The target is a putative glycoside hydrolase from Cellvibrionaceae.

Target sequence: MKKSAFCHTRALIFCMVWAASASFAQSDEELNPNIFYLDQGHGVVPWELSLQFGQVLLENKTGATVKNSLVAKPAKRDKDGDAVRLTWNKKKVLNEWGDQNEAVSTLSLINKEGFIDLAEIRDQAALVIDLKVLERPNDHVTISLESNWDWKSRASIPLKNVLRKLPKKEWVSLPLPLQCFKGGDIDFTKLTSMMLLHTDGNLELEISGARLAAFPPEQVTCN

Starting nanobody, numbered sequentially along the chain: DVQLQESGGGLVQAGGSLRLSCAASGSTSGINYMGWWRQAPGKEREFVARIFTEEFIKLADSVKGRFTISIDSAENTLALQMNRLKPEDTAVYYCFAKTRNSYWGQGTQVTVSS

Predicted complex (target, then binder):
């Protein structure tokens, strides 16, 4: 079973049986999931894009959390449905104690089957998010990595000011150097989430991709 | 399911400090965030603090500047450091974990005498 990632689905390679992938143009089943995490608005297997840590699975890039505090819909970057539009609306959801501060809405990209090891390149790489800001955030926004499916591990970058400075309604590739993620007990040898995007406020954006890219350490400026 | 165990409550004079701890066990991989609520005698339960990450912490206005929420890596616990305690901080303090469901500890009594 040395090929657990290989055994999912279709593909490959073994995948193989399905079809001689050697003669085909690339598909996202052929993308290396150690480098590509989201492509054309959907998770590169075994990475899964969901709302609220898998509590809302997306059907054709569509889903919503409680009281629509986070809503996903298909969007277009180049072709219909090759991106996802995400709308955060601050909503108050009463807990069983009557408290109104409970609307937590997280866009989640989580590896369902294992972890990846990026420790050797932590200071030489960035997570690149392809996104378009439709409505700027009005409250804290964080993007986080997570290891071992352990919430205490989360390391994050605050994004409110970054997102507010981006041009509205324009696709950008936003590099986030891995060494700028701070906090938590993050173990870069066992990464299980490459994007947990969270705000308690309002935000609207479209996302099409998340991938690793080389990033020179001398150009790193952590905000 | 998640099980939460609080510790650190007690009696303290006004102006004093206490540190509450909360250990989570069970199916902890599904936790979205953790926090603290409290309920004083004759009052509604109120939010005190929560932590999504060390970079995303929310405190109730009534405790800002006096309370700090953190993850204690050495003890692998959630902590609430409470400084400059006032009699109005007297309450049962509950640890809270949010997953698909909400999980609460049994509560720990904090009593601040004047």
């Amino acid at each position: 079973m040395k090929k657990s990632a290989f055994c999912h689905t279709r593909a490959l390679i073994f995948c193989m049986v399905w079809a001689a992938s050697a003669s085909f143009a690339q598909s996202d089943e052929e993308l290396n999931p150690n480098i590509f995490y989201l492509d054309q608005g959907h998770g590169v297997v075994p990475w899964e894009l969901s709302l609220q840590f898998g509590q809302v699975l997306l059907e054709n890039k569509t889903g919503a959390t409680v009281k629509n505090s986070l809503v996903a819909k298909p969007a277009k970057r180049d072709k219909d449905g090759d991106a996802v539009r995400l709308t955060w609306n601050k909503k108050k959801v009463l807990n069983e104690w009557g408290d109104q501060n409970e609307a937590v809405s997280t866009l989640s990209l989580i590896n369902k089957e294992g972890f990846i090891d990026l420790a050797e390149i932590r200071d030489q790489a960035a997570l690149v998010i392809d996104l378009k800001v439709l409505e700027r955030p009005n409250d804290h926004v964080t993007i986080s990595l997570e290891s071992n499916w352990d919430w205490k591990s989360r390391a994050s970058i605050p994004l409110k000011n970054v997102l507010r400075k981006l041009p509205k309604k324009e696709w950008v590739s936003l590099p986030l150097p891995l060494q700028c993620f701070k906090g938590g007990d993050i173990d870069f040898t066992k990464l299980t989430s490459m994007m947990l995007l969270h705000t308690d406020g309002n935000l609207e954006l479209e996302i099409s991709g998340a991938r690793l890219a080389a990033f020179p350490p001398e150009q790193v400026t952590c905000n | 399911d998640v099980q939460l165990q609080e510790s650190g409550g007690g009696l303290v004079q006004a102006g004093g400090s206490l540190r509450l701890s909360c250990a989570a066990s069970g199916s902890t991989s599904g936790i979205n965030y953790m926090g603290w609520w409290r309920q004083a005698p004759g009052k509604e339960r109120e939010f005190v603090a929560r932590i999504f990450t060390e970079e995303f912490i929310k405190l109730a206005d009534s405790v800002k500047g006096r309370f700090t929420i953190s993850i204690d890596s050495a003890e692998n616990t959630l902590a609430l450091q409470m400084n400059r305690l006032k009699p109005e901080d007297t309450a049962v303090y509950y640890c809270f974990a949010k997953t698909r469901n909400s999980y609460w500890g049994q509560g720990t009594q904090v009593t601040v005498s004047s």

All structures and binding effects here are computed predictions that only experiments could confirm.

What happens when the binder takes N32M and E55M? In CDR1, N32 touches target F53 and makes a backbone hydrogen bond to target R154; in CDR2, E55 rests against target S156.

Result: The pair is predicted to be beneficial and becomes the template, the design that further mutations build on. M32 keeps its contacts and adds target Q52 and Q55, while M55 adds target P158, K182 and a backbone hydrogen bond to H140. Flexible, nonpolar methionines probably cover these surfaces better, though their contributions cannot be separated.

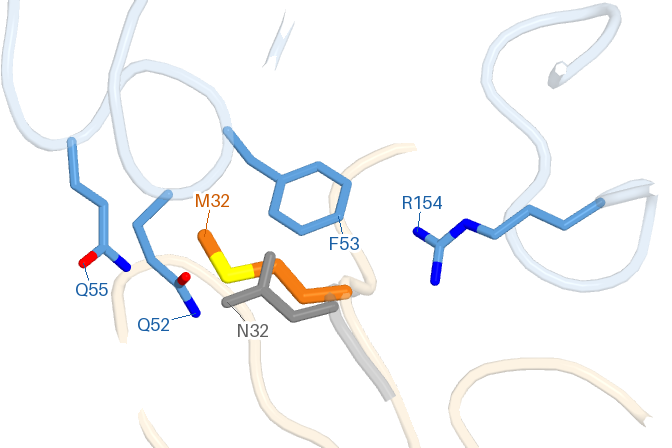
N32M, with the old side chain gray, the new one orange, and target Q52, F53, Q55 and R154 blue. Dashes in these pictures mark polar contacts in a single prediction; the discussion ignores those that don't recur across predictions.

How do R50D and F52W fare in CDR2? R50 forms a salt bridge with target D200, and F52 lies against target F53, R154 and H198.

Result: The prediction is roughly neutral, so the template stays. W52 adds target V104 and T106, but the salt bridge disappears. The gain and loss may cancel.

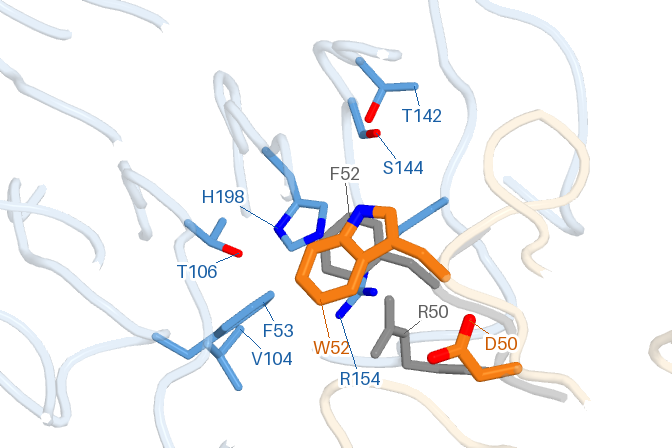
F52W and R50D near target F53, V104, T106, R154 and H198.

What about Y33M with F56W? Y33 in CDR1 touches target V104, while F56 in CDR2 sits among target H140, T142, H198, T199 and D200.

Result: This variant comes out far behind in the prediction, with no reliable binding arrangement. Tryptophan may be too large for the F56 site, but Y33M could also be responsible.

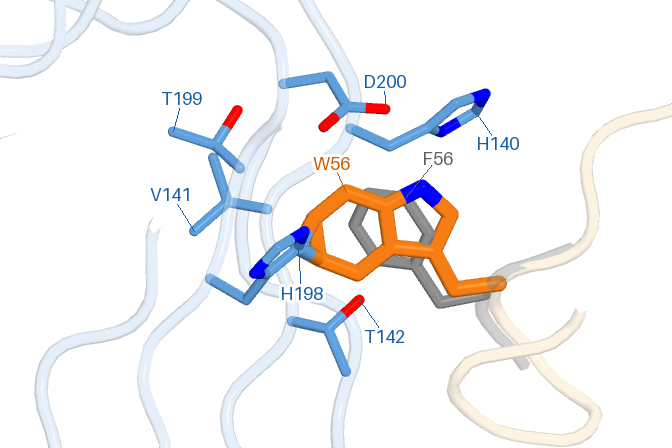
F56W among target H140, T142, H198 and D200.

What follows from M55H plus T99Y and R100W in CDR3? M55 contacts target H140, S156, P158 and K182; T99 and R100 only graze target Q55.

Result: The combination is predicted to be strongly deleterious. H55 retains just the backbone bond to target H140, Y99 finds no steady partner, and W100 meets target G54. Losing methionine's snug fit is one plausible cost.

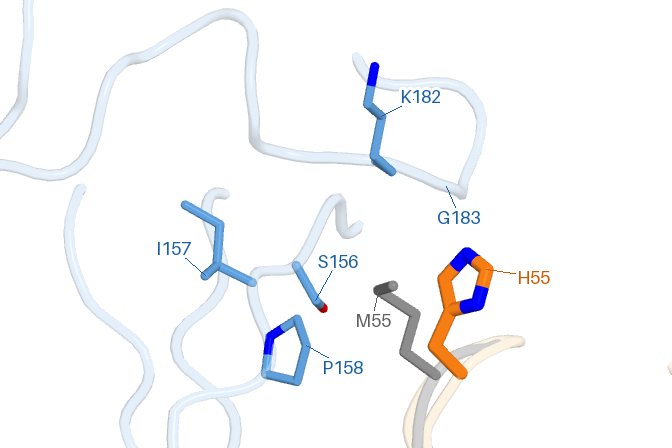
M55H beside target S156, P158 and K182.

How does the template respond to Y33R, F52S and K98F? Y33 touches target V104, F52 meets target F53, R154 and H198, and K98 in CDR3 has no lasting contact.

Result: It falls far behind in the prediction, and the binder cannot be placed with confidence. A small polar serine may leave a gap at position 52, though no mutation is isolated.

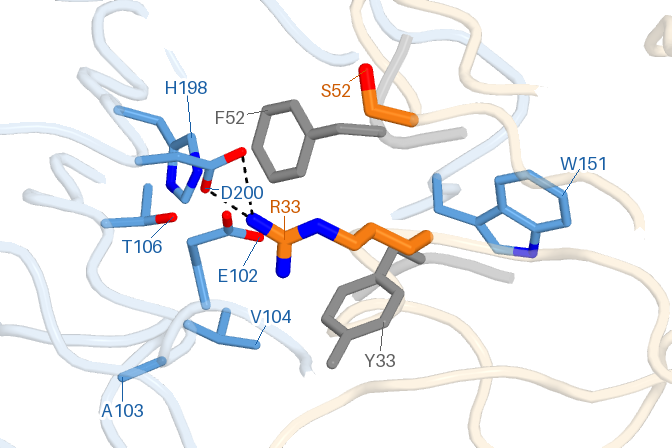
Y33R and F52S near target E102, V104 and H198.

What does F52I do alone, replacing the ring that meets target F53, R154 and H198 with a branched side chain?

Result: It comes out ahead in the prediction and joins the template. I52 keeps the backbone bond to target R154 and the contact with H198, but gives up F53. Contacts alone do not explain the gain; perhaps a compact hydrophobic residue fits with less strain.

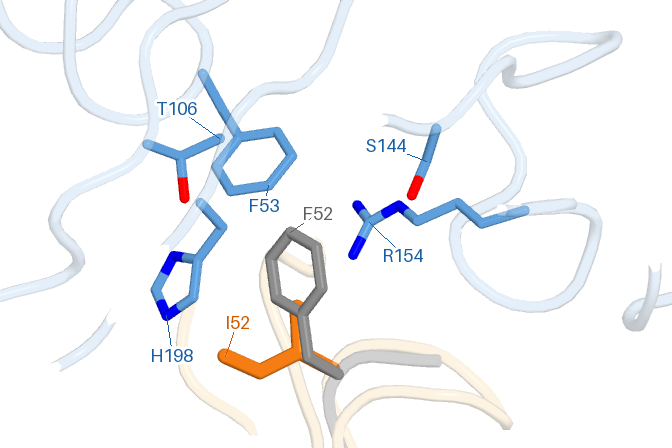
F52I beside target F53, R154 and H198.

What is the effect of S29V and Y33R in CDR1? S29 brushes target W149, while Y33 now touches target V104 and hydrogen-bonds to E102.

Result: The predicted effect is strongly deleterious. The binder adopts a different pose, with V29 against target E30 and R33 faintly contacting target D117 and E120. Although arginine might seem a natural partner for target E102, that pairing does not appear.

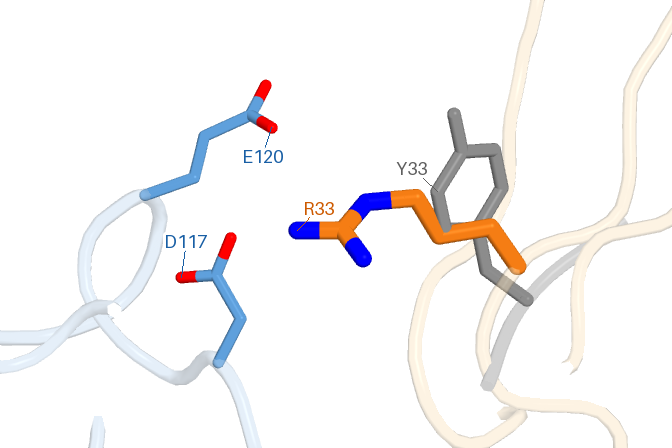
Y33R near target D117 and E120, with the old binder laid onto the new pose.

Where do G30Y in CDR1 and K98Y and T99N in CDR3 lead? None of the old residues steadily contacts the target in this template.

Result: The variant lands far behind in the prediction. Y30 skims target F53, K112 and W149, Y98 finds no partner, and N99 makes a backbone bond to target Q55. Binder M32 loses Q55, so the additions may disturb an existing fit.

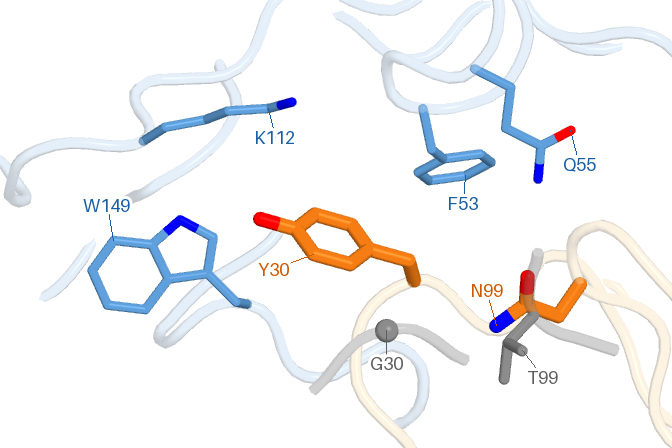
G30Y and T99N with target F53, Q55, K112 and W149.

And G30Y by itself, replacing a glycine with no regular target partner?

Result: It is predicted to be deleterious. Y30 rests on target W149 and hydrogen-bonds to it, yet binder M32 again loses target Q55. That loss, or the loss of glycine's backbone freedom, may outweigh the new contacts.

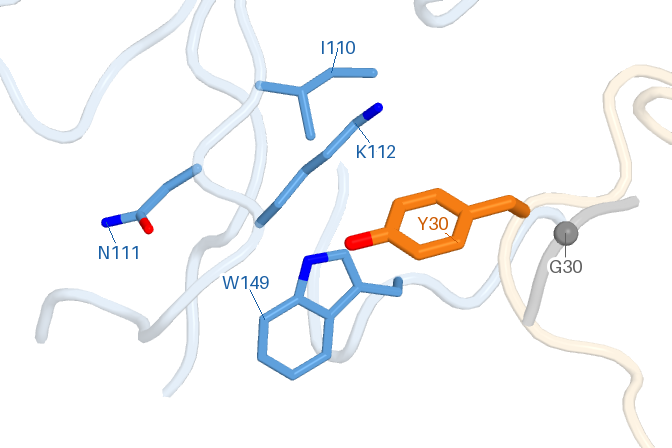
G30Y beside target K112 and W149.

How do M34T, I51V and I52L compare with the template? M34 in CDR1 and I51 in CDR2 both lean on target W151; I52 contacts target R154 and H198.

Result: They come out behind in the prediction. T34 still reaches target W151, V51 does not, and L52 adds target V104, while binder M32 loses target Q55. Thinner hydrophobic cover around the tryptophan may contribute.

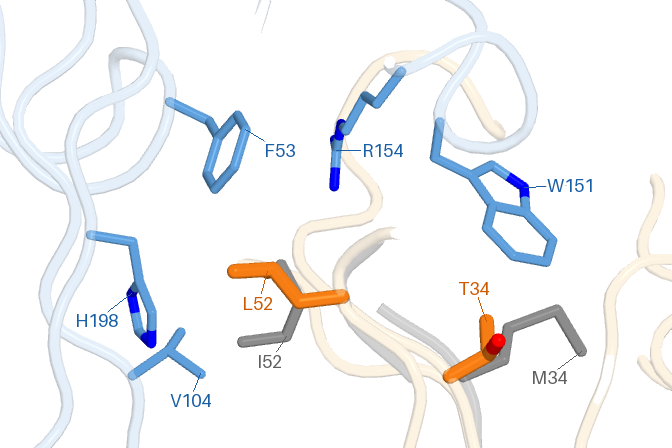
I52L and M34T with target V104, W151, R154 and H198.

What if S29D accompanies K98Y? S29 lightly touches target W149, and K98 has no steady partner.

Result: The prediction puts this pair behind. D29 still only brushes target W149, and Y98 grazes target Q52 and Q55. Such faint contacts offer no clear explanation.

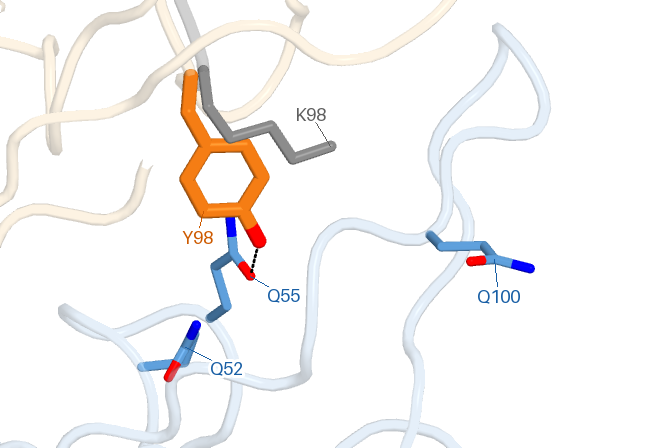
K98Y near target Q52, Q55 and Q100.

What comes of I31T, Y33W and I51T? Both isoleucines touch target W151, I31 in CDR1 also makes a backbone bond to target R154, and Y33 meets target E102 and V104.

Result: The set is predicted to be strongly deleterious, and no dependable pose emerges. Polar threonines probably suit the broad ring of target W151 poorly, although the bulkier binder W33 may also interfere.

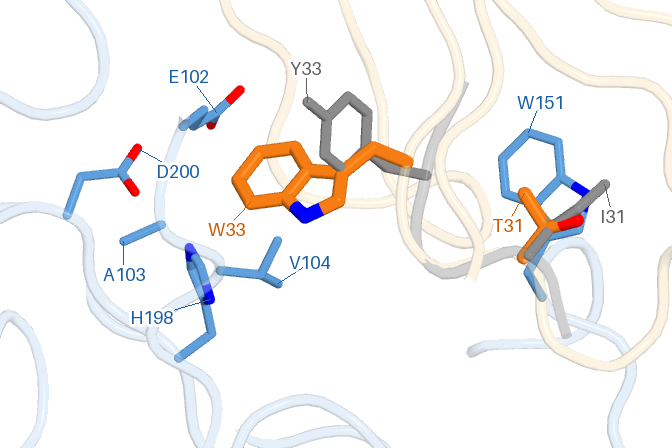
Y33W and I31T near target E102, V104 and W151, with the variant laid onto the template's pose.

How do I52D and M55N perform? I52 contacts target R154 and H198; M55 spans target H140, S156, P158 and K182.

Result: They finish far behind in the prediction. D52 makes only glancing contacts and loses the backbone bond to target R154, despite their opposite charges. N55 bonds to the backbone of target K182 but loses H140 and P158. These sites seem to prefer nonpolar side chains, which shed water more easily.

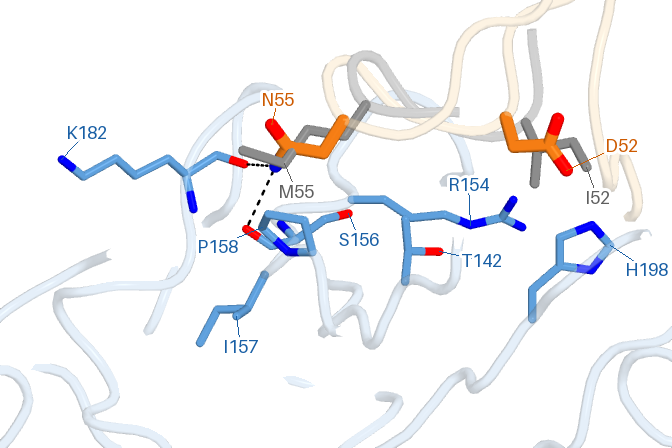
M55N and I52D with target R154, S156, K182 and H198.

What does K98Y do on its own, given that the lysine has no persistent target contact?

Result: The mutation is predicted to be deleterious. Y98 again just skims target Q52 and Q55. The cause is unclear from the contacts, but K98Y may account for some of the decline in both earlier variants containing it.

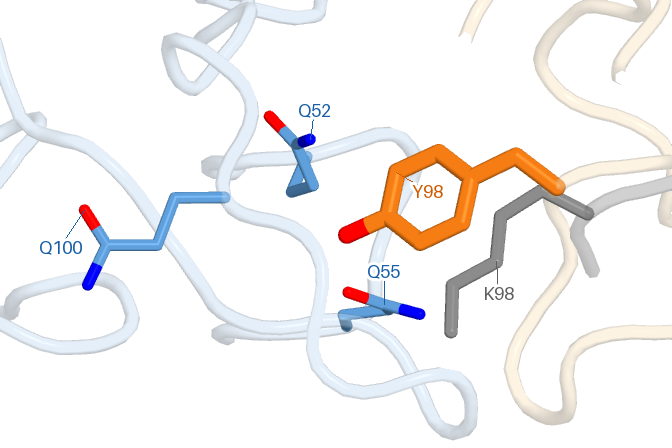
K98Y alongside target Q52, Q55 and Q100.

What happens with I31V and I52T? I31 touches target W151, I52 touches target H198, and both make backbone bonds to target R154.

Result: This pair comes out far behind in the prediction, without a trustworthy placement. Both replacements keep isoleucine's branching but are smaller, and threonine is polar, so they may support those backbone bonds less well.

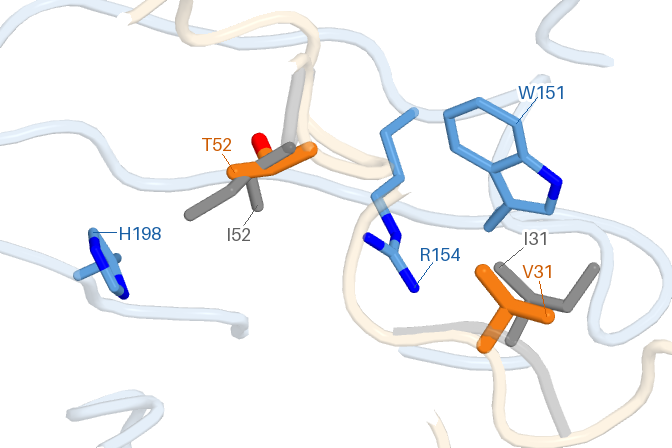
I52T and I31V near target W151, R154 and H198, with the variant laid onto the template's pose.

How about M34L with I52Q? M34 rests on target W151, and I52 meets target R154 and H198.

Result: A strongly deleterious effect is predicted, and the binder's position is uncertain. Glutamine continues the pattern of polar residues at 52 faring poorly, although each comes with another mutation that could share the blame.

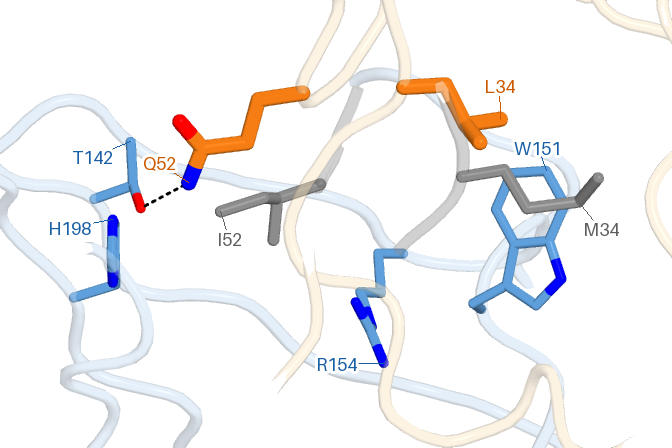
I52Q and M34L near target W151, R154 and H198.

What do G30Y, Y33V and E54P do together? G30 has no steady contact, Y33 meets target E102 and V104, and E54 in CDR2 hydrogen-bonds to the backbone of target G184.

Result: The trio is predicted to be beneficial, and all three enter the template. Y30 lies against target K112, V33 only grazes target V104, and P54 meets target G183. Binder L78 gains the target W151 contact as I51 loses it, and binder N76 reaches target K152. Since G30Y alone is unfavorable, context matters: proline may stiffen CDR2, or the smaller valine may let the binder settle differently.

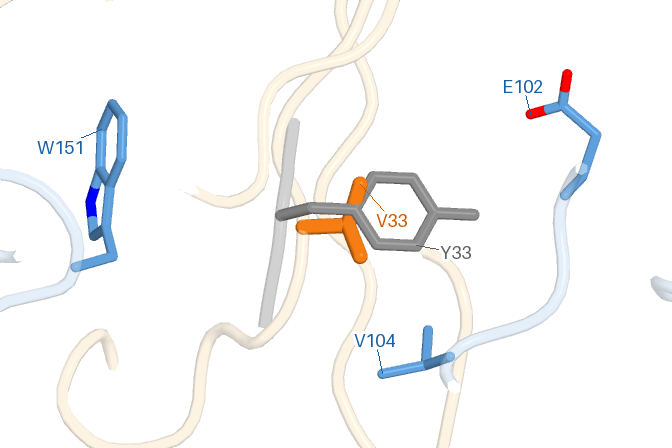
Y33V near target E102, V104 and W151.

How does this template take T53L and R100Y? T53 in CDR2 touches target R154 and hydrogen-bonds to S156, while R100 brushes target Q55.

Result: The variant comes out far behind in the prediction and has no convincing pose. Leucine lacks threonine's hydroxyl, so a lost hydrogen bond is a plausible cause, though R100Y may contribute.

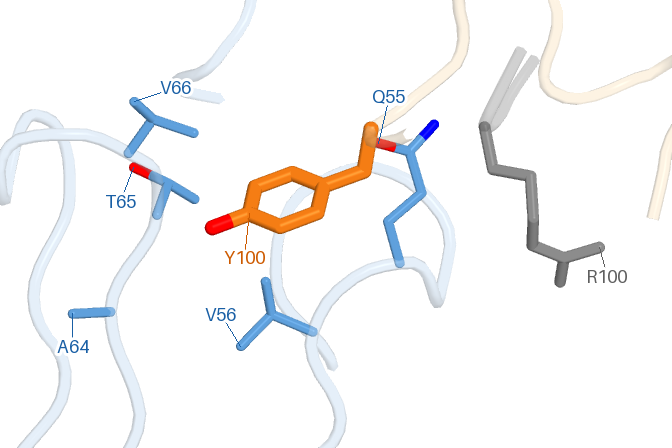
R100Y near target Q55, V56 and T65.

The best design carries G30Y, N32M, Y33V, F52I, E54P and E55M. It comes out far ahead of the start in the prediction, with a confidently modelled interface.

Final sequence: DVQLQESGGGLVQAGGSLRLSCAASGSTSYIMVMGWWRQAPGKEREFVARIITPMFIKLADSVKGRFTISIDSAENTLALQMNRLKPEDTAVYYCFAKTRNSYWGQGTQVTVSS

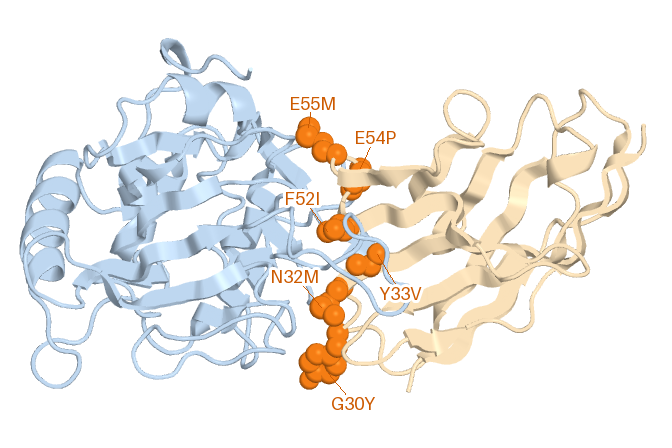
The final complex, with the target pale blue, the binder pale orange and the side chains that differ from the start as orange spheres.

The predictions favor a binder that surrounds target W151 with hydrophobic side chains, here I31, M34 and framework I71 and L78, and holds target R154 through backbone bonds from positions 31, 32 and 52. The clearest single preference is isoleucine over phenylalanine at binder position 52, beside target H198. Methionines at 32 and 55 are favored as a pair, reaching the surfaces around target F53 and P158, while binder Y30, V33 and P54 are supported only as a group.

The favored design also keeps aromatic F56 near target H140 and H198, the T53 hydroxyl for target S156, and positive R50 opposite target D200, though none is tested alone. The predictions argue against tyrosine at binder position 98 and against G30Y by itself. Less directly, through combined mutations, they discourage polar residues at 52 and 55, arginine or tryptophan at 33, aromatics at 100, and smaller side chains around target W151.